# Designing a minibinder for a gamma-glutamylcyclotransferase AIG2-like protein

The target is a gamma-glutamylcyclotransferase AIG2-like domain-containing protein from Microbacterium.

Target sequence: MADAEHLLFTYGTLQFAEVQLDTFGRLVAGESDVLPGYTIDYVEIEDARVVDLSGLSVHPVLRETGNPVDKVVGKVLYVTAEELDAADEYEVSLYRRTAVTLASGRTAWVYVG

Starting binder: SREEEFRELIEKIEAILERIDRAARNGDMDALERAFVALKQLERGAESEDNRELARRVFRSAHRPFP

This is the structural model for those sequences.
């Protein structure tokens, strides 16, 4: 197996096997983790093309609160640079990728609004 | 008929998308995962390539906003 040199924290559907297979072409190794100091807001999707194709009206957005009791539960995934590129392809105009420190002490990428 | 099969597929897709929206709003990750599995099963069970492609596109569009 090629070495995974990147950590990606997912709080949504990238946690699911069928989504990983569709996005990465394989199941990726991962572990439960927590992102402190953030909460999830649900915001209306403004791109009519996304709404028309998906039928979904809202999407989650991470918001940094500065409150240490706020936490987002998810998984950290061990991915390659190519797999990060594949995830970016799916997250195009809705999100940007930024580095965060997880409760475990690990630094990982996460998609934020 | 082909039109009846397409109409039935659309109804099933719409029902699953409503499940996805509700599960996402409630933070119910188990229900969310089951709904995506159901979408994939519609793709796998499709009898025509047009219906299969439709189900596949819906699957991809539905998970894209949830990183």
């Amino acid at each position: 197996m090629a070495d995974a040199e990147h950590l990606l924290f997912t709080y949504g559907t990238l946690q699911f096997a069928e989504v990983q297979l569709d996005t990465f072409g394989r199941l990726v190794a991962g572990e439960s983790d927590v992102l402190p100091g953030y909460t999830i807001d649900y915001v209306e999707i403004e791109d009519a093309r996304v709404v028309d194709l998906s039928g979904l009206s809202v999407h989650p957005v991470l918001r940094e609160t500065g409150n240490p009791v706020d936490k987002v539960v998810g998984k950290v995934l061990y991915v390659t640079a190519e797999e990060l590129d594949a995830a970016d392809e799916y997250e195009v105009s809705l999100y940007r990728r930024t580095a965060v420190t997880l409760a475990s002490g690990r630094t990982a990428w996460v998609y934020v609004g | 008929s082909r039109e009846e099969e397409f109409r039935e597929l659309i109804e099933k897709i719409e029902a699953i998308l409503e499940r996805i929206d509700r599960a996402a709003r409630n933070g119910d990750m188990d229900a969310l995962e089951r709904a995506f599995v159901a979408l994939k099963q519609l793709e796998r069970g499709a009898e025509s390539e047009d219906n299969r492609e439709l189900a596949r596109r819906v699957f991809r569009s539905a998970h894209r906003p949830f990183p």

Every structure and outcome here is a computational prediction, not an experimental measurement.

## Helix 2 and its neighbours

Q: Is E33F+A62V predicted to bind worse than the starting design, the first incumbent?

A: Yes, far worse. Phe33 in helix 2 meets the target's Phe16, as glutamate did, while the binder's Leu32 loses that ring. Val62 in helix 3 rests on the target's Ser54, which alanine only grazed. These shifts hardly explain so large a drop.

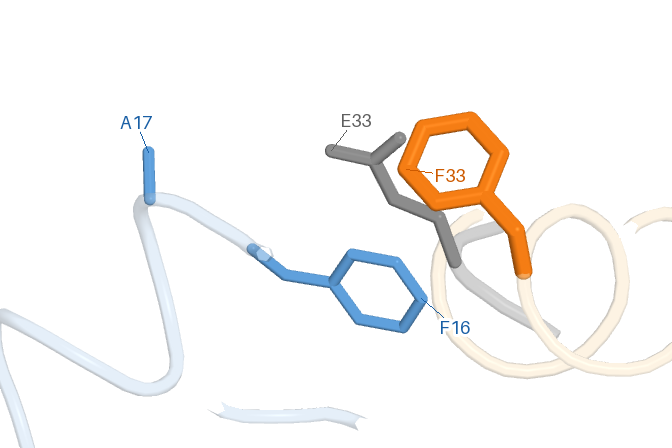
E33F beside the target's Phe16 and Ala17, with the old side chain gray, the new one orange and target residues blue. Dashes in these pictures mark polar contacts in a single prediction; the discussion ignores those that don't recur across predictions.

Q: How should the prediction for L32I+V58Y be tagged: better, worse or tie?

A: Worse. Ile32 keeps the target's Phe16 but loses Thr13, perhaps because its branched shape fits less well. Neither valine nor tyrosine at binder position 58 finds a steady partner.

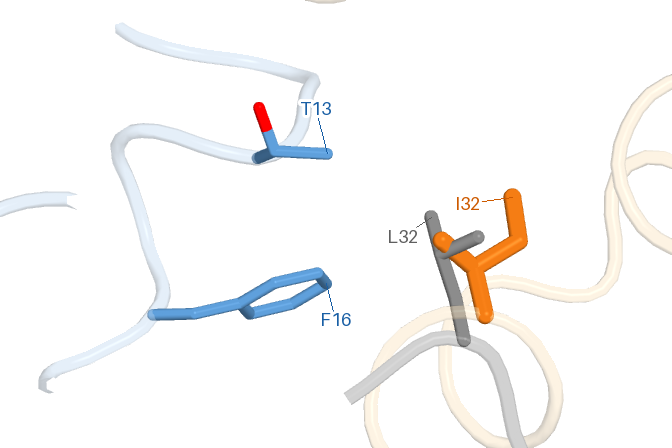
L32I with the target's Thr13 and Phe16.

## Helix 3 and the flanking helices

Q: Is F59L+R64F a predicted improvement on the incumbent?

A: No, a large step backward. The binder's Phe59 lies across the target's Glu18, Val19 and Asp22, whereas leucine only brushes Glu18, suggesting that the broad ring matters. Phe64 keeps arginine's contact with the target's Tyr90.

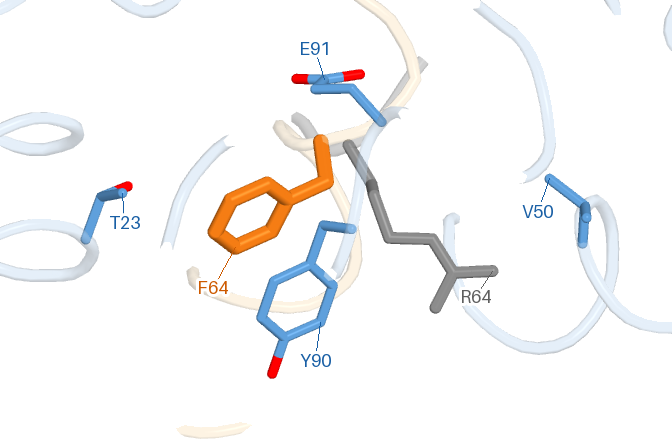
R64F with the target's Thr23, Val50, Tyr90 and Glu91.

Q: Is D21K+L54Y predicted to be the better binder?

A: Yes, and it becomes the incumbent. Lys21 in helix 1 lies against the target's Leu56, which aspartate scarcely reached. Tyr54 in helix 3 meets the target's Leu53, where leucine had no steady partner. Both longer side chains plausibly cover more hydrophobic surface, and the binder's Ser61 gains hydrogen bonding to the target's Ser54.

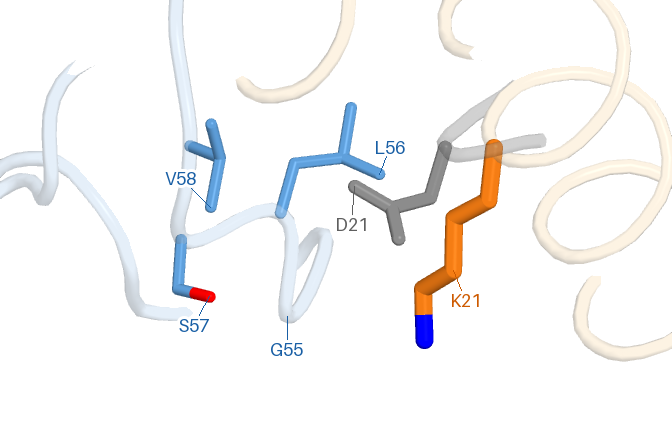
D21K with the target's Gly55, Leu56, Ser57 and Val58.

Q: Is F59L+R64Y predicted to bind worse than the incumbent?

A: Yes, far worse. The variant cannot be placed reliably on the target, so its contacts are unknown. It again removes the binder's Phe59, along with Arg64, which touches the target's Val50 and Tyr90.

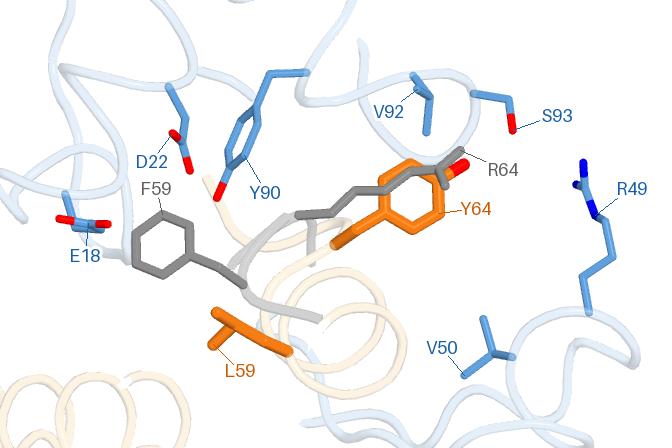
R64Y+F59L with target residues including Glu18, Asp22, Val50 and Tyr90.

Q: Better, worse or tie: what is predicted for F36N+R57A?

A: Worse. Phe36 in helix 2 covers the target's Thr13 and Phe16, which the small, polar asparagine hardly reaches. Binder position 57 only skims the target's Leu53 either way, so the lost ring is the likelier cause.

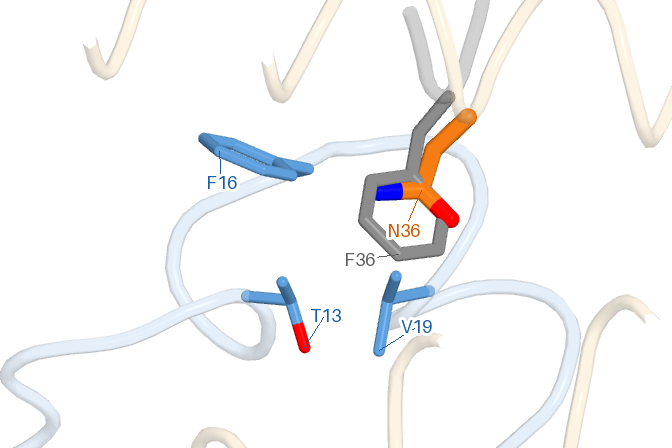
F36N with the target's Thr13, Phe16 and Val19.

Q: Would R57D+P65L be expected to improve on the incumbent?

A: Yes, an improvement, and both mutations are kept. Like proline, Leu65 at the end of helix 3 touches the target's His59 and hydrogen-bonds through its backbone to Tyr95. It also reaches the target's Ile45, Val50 and Leu56, and filling this hydrophobic patch probably helps. Asp57 stays marginal, like arginine.

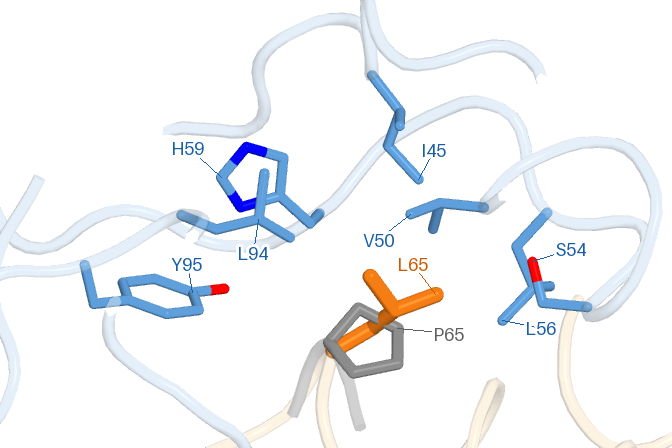
P65L with target residues including Ile45, Val50, Leu56, His59 and Tyr95.

Q: Is E33Q+F59Y predicted to be the better binder?

A: No, it is predicted to be far worse. Gln33 keeps the target's Phe16, but the binder's Phe36 loses it. Tyr59 retains the target's Asp22 and gives up Glu18 and Val19, so even an added hydroxyl may unseat this ring.

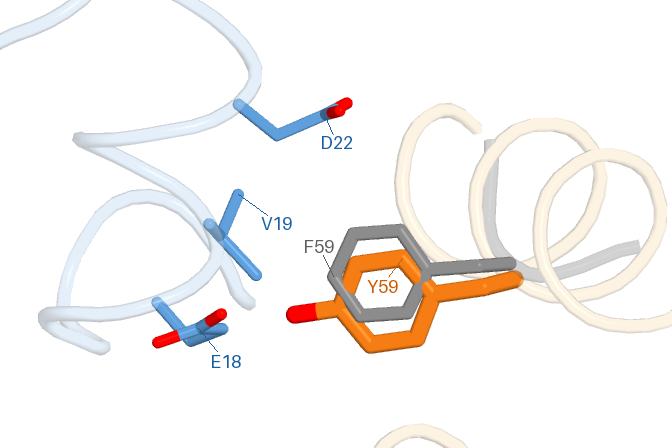
F59Y with the target's Glu18, Val19 and Asp22.

Q: Is L32M+S61A predicted to bind worse than the incumbent?

A: No, it is better and takes over. Met32 keeps the target's Phe16, and Ala61 keeps Leu53. Serine was no longer hydrogen-bonding to the target, so helix-friendly alanine may cost nothing. The binder's Lys40 gains a salt bridge to the target's Asp22, though the contacts do not show which mutation helps.

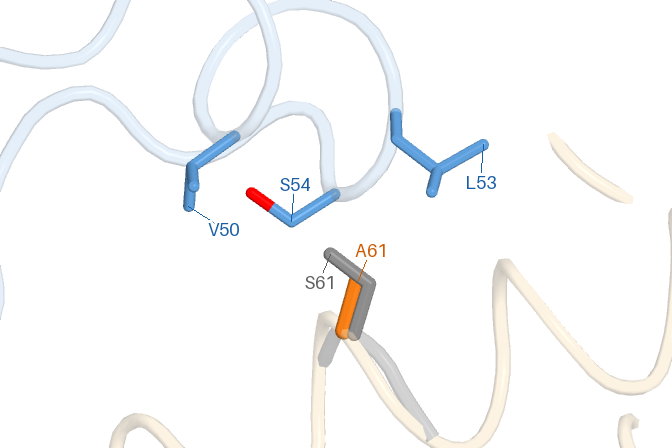
S61A with the target's Val50, Leu53 and Ser54.

## Around the end of helix 3

Q: Which tag fits the prediction for M32I+L65W: better, worse or tie?

A: Worse. Ile32 still meets the target's Phe16. Trp65 adds hydrogen bonds but trades the target's Ile45 and Val50 for Thr13 and Pro60, while the binder's Phe66 loses the target's Leu56. The indole may be too bulky for leucine's site.

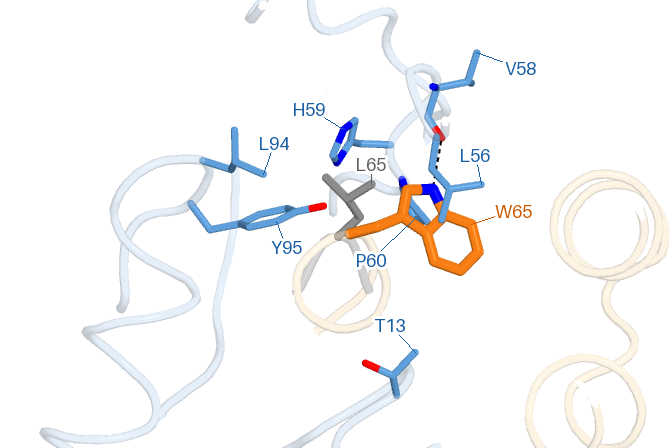
L65W with target residues including Thr13, Leu56, Val58, His59 and Pro60.

Q: Is H63W+L65Y a predicted improvement?

A: No, a large step backward. Trp63 preserves histidine's contacts, including hydrogen bonds to the target's Thr13 and Asp22, and adds Leu14 and Thr23. Tyr65 gains the target's Leu94 but loses Leu56 and the backbone bond to Tyr95. Together the larger rings may crowd this region.

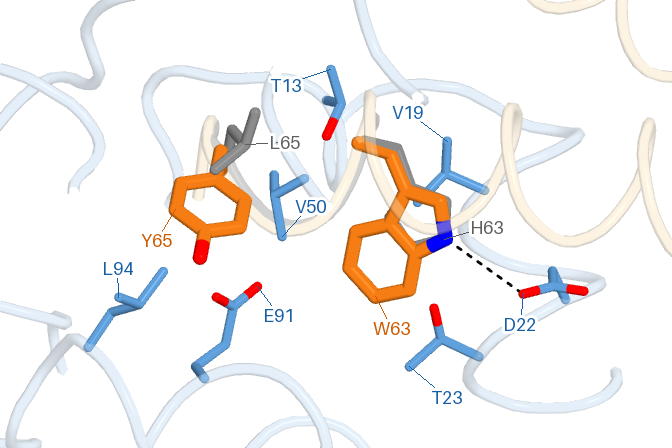
L65Y+H63W with target residues including Thr13, Val19, Asp22, Val50 and Leu94.

Q: Is R44H+L65M predicted to be the better binder?

A: No, it is predicted to be worse. Met65 keeps leucine's partners and adds the target's Leu94. His44 in helix 2 loses arginine's salt bridge to the target's Glu18, and the binder's Lys40 lets go of Glu18 and Asp22. Lost charge pairing is the likelier cause.

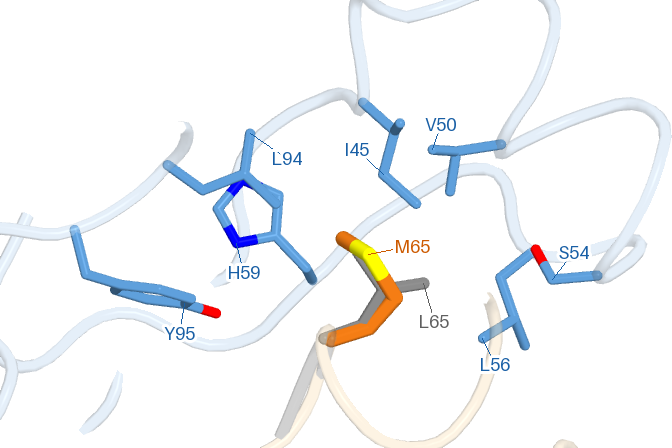
L65M with target residues including Ile45, Val50, Leu56, His59 and Leu94.

## Along the helical faces

Q: Is V58F+F59I predicted to bind worse than the incumbent?

A: Yes, far worse. Phe58 meets the target's Ser54 instead of valine's partner, Leu53. Ile59 makes no lasting contact, abandoning the target's Glu18, Val19 and Asp22. This again suggests a need for phenylalanine at binder position 59.

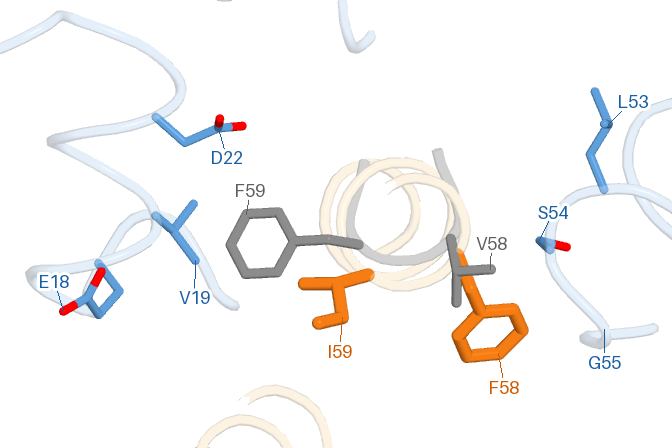
V58F+F59I with the target's Glu18, Val19, Asp22, Leu53, Ser54 and Gly55.

Q: Is L17P+M32G predicted to be better, worse or a tie?

A: Worse, by a large margin. Pro17 in helix 1 still meets the target's Ser54, but Gly32, lacking a side chain, nearly loses Phe16. Proline and glycine both tend to destabilize helices, so the binder's fold may suffer too.

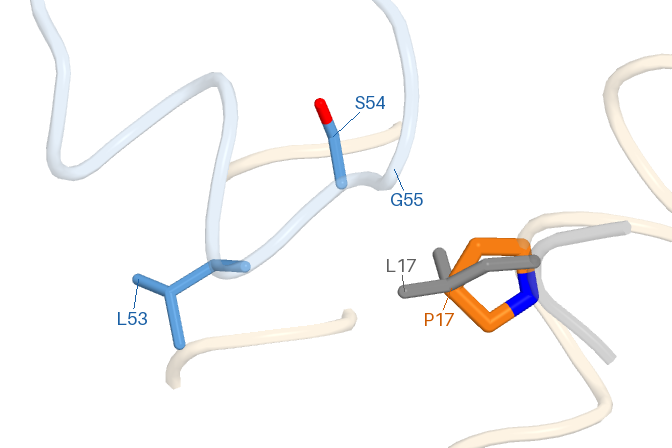
L17P with the target's Leu53, Ser54 and Gly55.

## The C-terminal loop

Q: Would R64M+P67N be expected to improve on the incumbent?

A: No, a step backward. Met64 loses the hydrogen bond to the target's Ser93 but gains Val50, Leu94 and Tyr95. The binder's Pro67 nestles against the target's Tyr11, Glu91, Tyr95 and Tyr111, with a backbone bond to Thr10. Asparagine only grazes these, perhaps being too polar for this aromatic pocket.

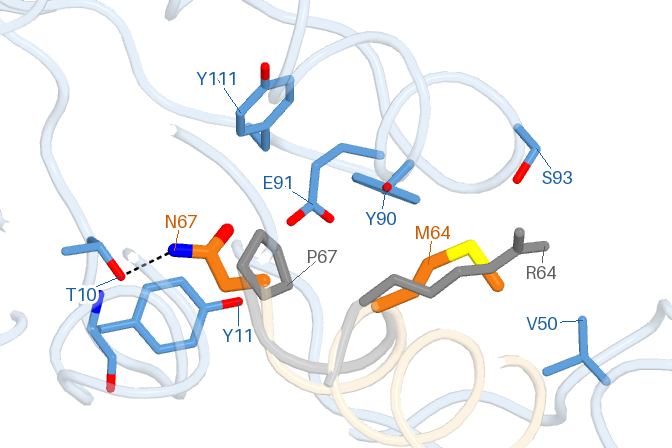
P67N+R64M with target residues including Thr10, Tyr11, Tyr90, Glu91 and Tyr111.

Q: Is E33Q+F66Q predicted to be the better binder?

A: No, it is predicted to be far worse. Gln33 keeps the target's Phe16. Gln66 preserves the backbone bonds to the target's Thr13 but loses Pro60, and the binder's Arg44 loses its salt bridge. The missing ring may matter, but E33Q appears in another poor variant and could share responsibility.

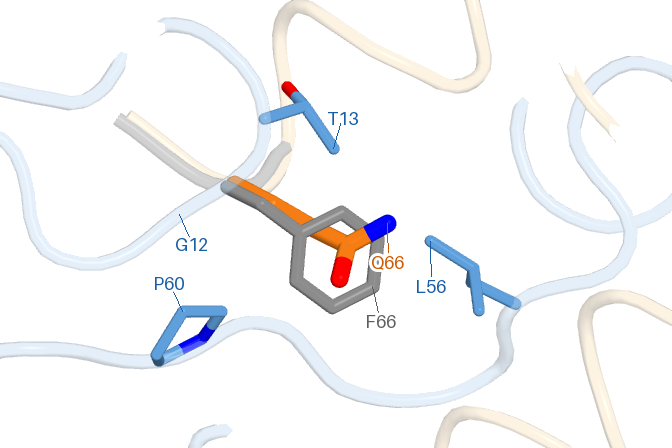
F66Q with the target's Gly12, Thr13, Leu56 and Pro60.

Q: Is A24G+P67A predicted to bind worse than the incumbent?

A: No, it is about equivalent, and the incumbent stays. Position 24 in helix 1 only skims the target's Tyr42 either way. Ala67 loses the target's Glu91 but keeps Tyr11, Tyr95, Tyr111 and the bond to Thr10, adding a backbone bond to Tyr95. A small nonpolar residue seems sufficient.

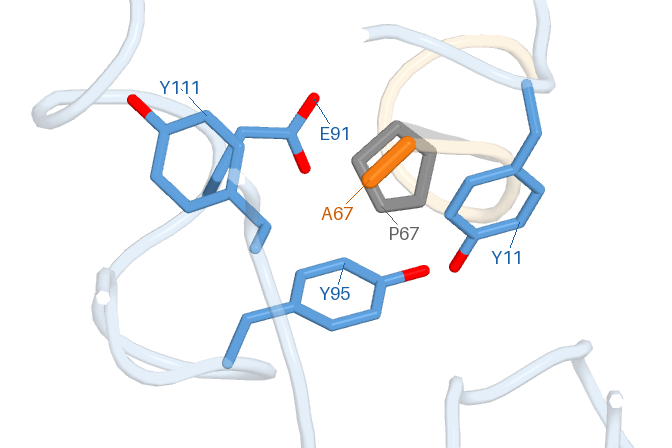
P67A with the target's Tyr11, Glu91, Tyr95 and Tyr111.

## What this target wants

The best design carries D21K+L32M+L54Y+R57D+S61A+P65L. It has a confidently modelled interface and is predicted to bind far better than the starting design.

Final binder: SREEEFRELIEKIEAILERIKRAARNGDMDAMERAFVALKQLERGAESEDNREYARDVFRAAHRLFP

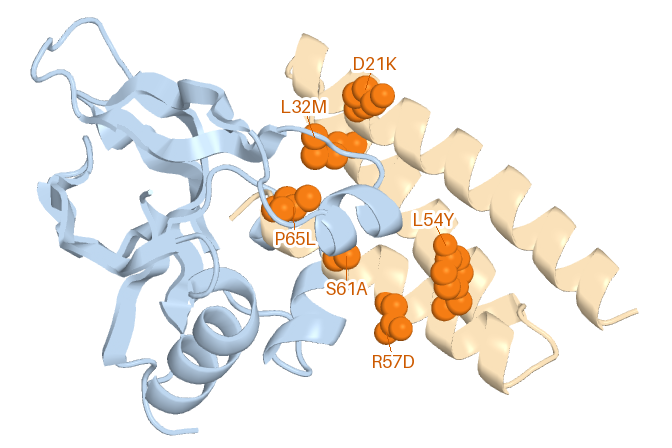
The final complex, with the target pale blue, the binder pale orange and the side chains that differ from the start as orange spheres.

Mutations came in pairs, so each position's role is inferred. The predictions favor phenylalanine at binder position 59, across the target's Glu18, Val19 and Asp22; every variant replacing it fares far worse. They also favor the binder's Phe36 and Met32 against the target's Phe16, with Lys40 and Arg44 pairing with the target's acidic Asp22 and Glu18.

Near the binder's C-terminus, the preferred pattern is His63 bonding to the target's Thr13 and Asp22, aliphatic Leu65 in the hydrophobic patch, Phe66 against the target's Pro60, and proline or alanine at position 67 among the target's tyrosines. The binder's Lys21, Tyr54 and Ala61 extend the interface over the target's Leu56 and Leu53.

The predictions argue against large rings at binder position 65, polar replacements at 36, 66 and 67, removing the charge at 44, and helix breakers at 17 and 32.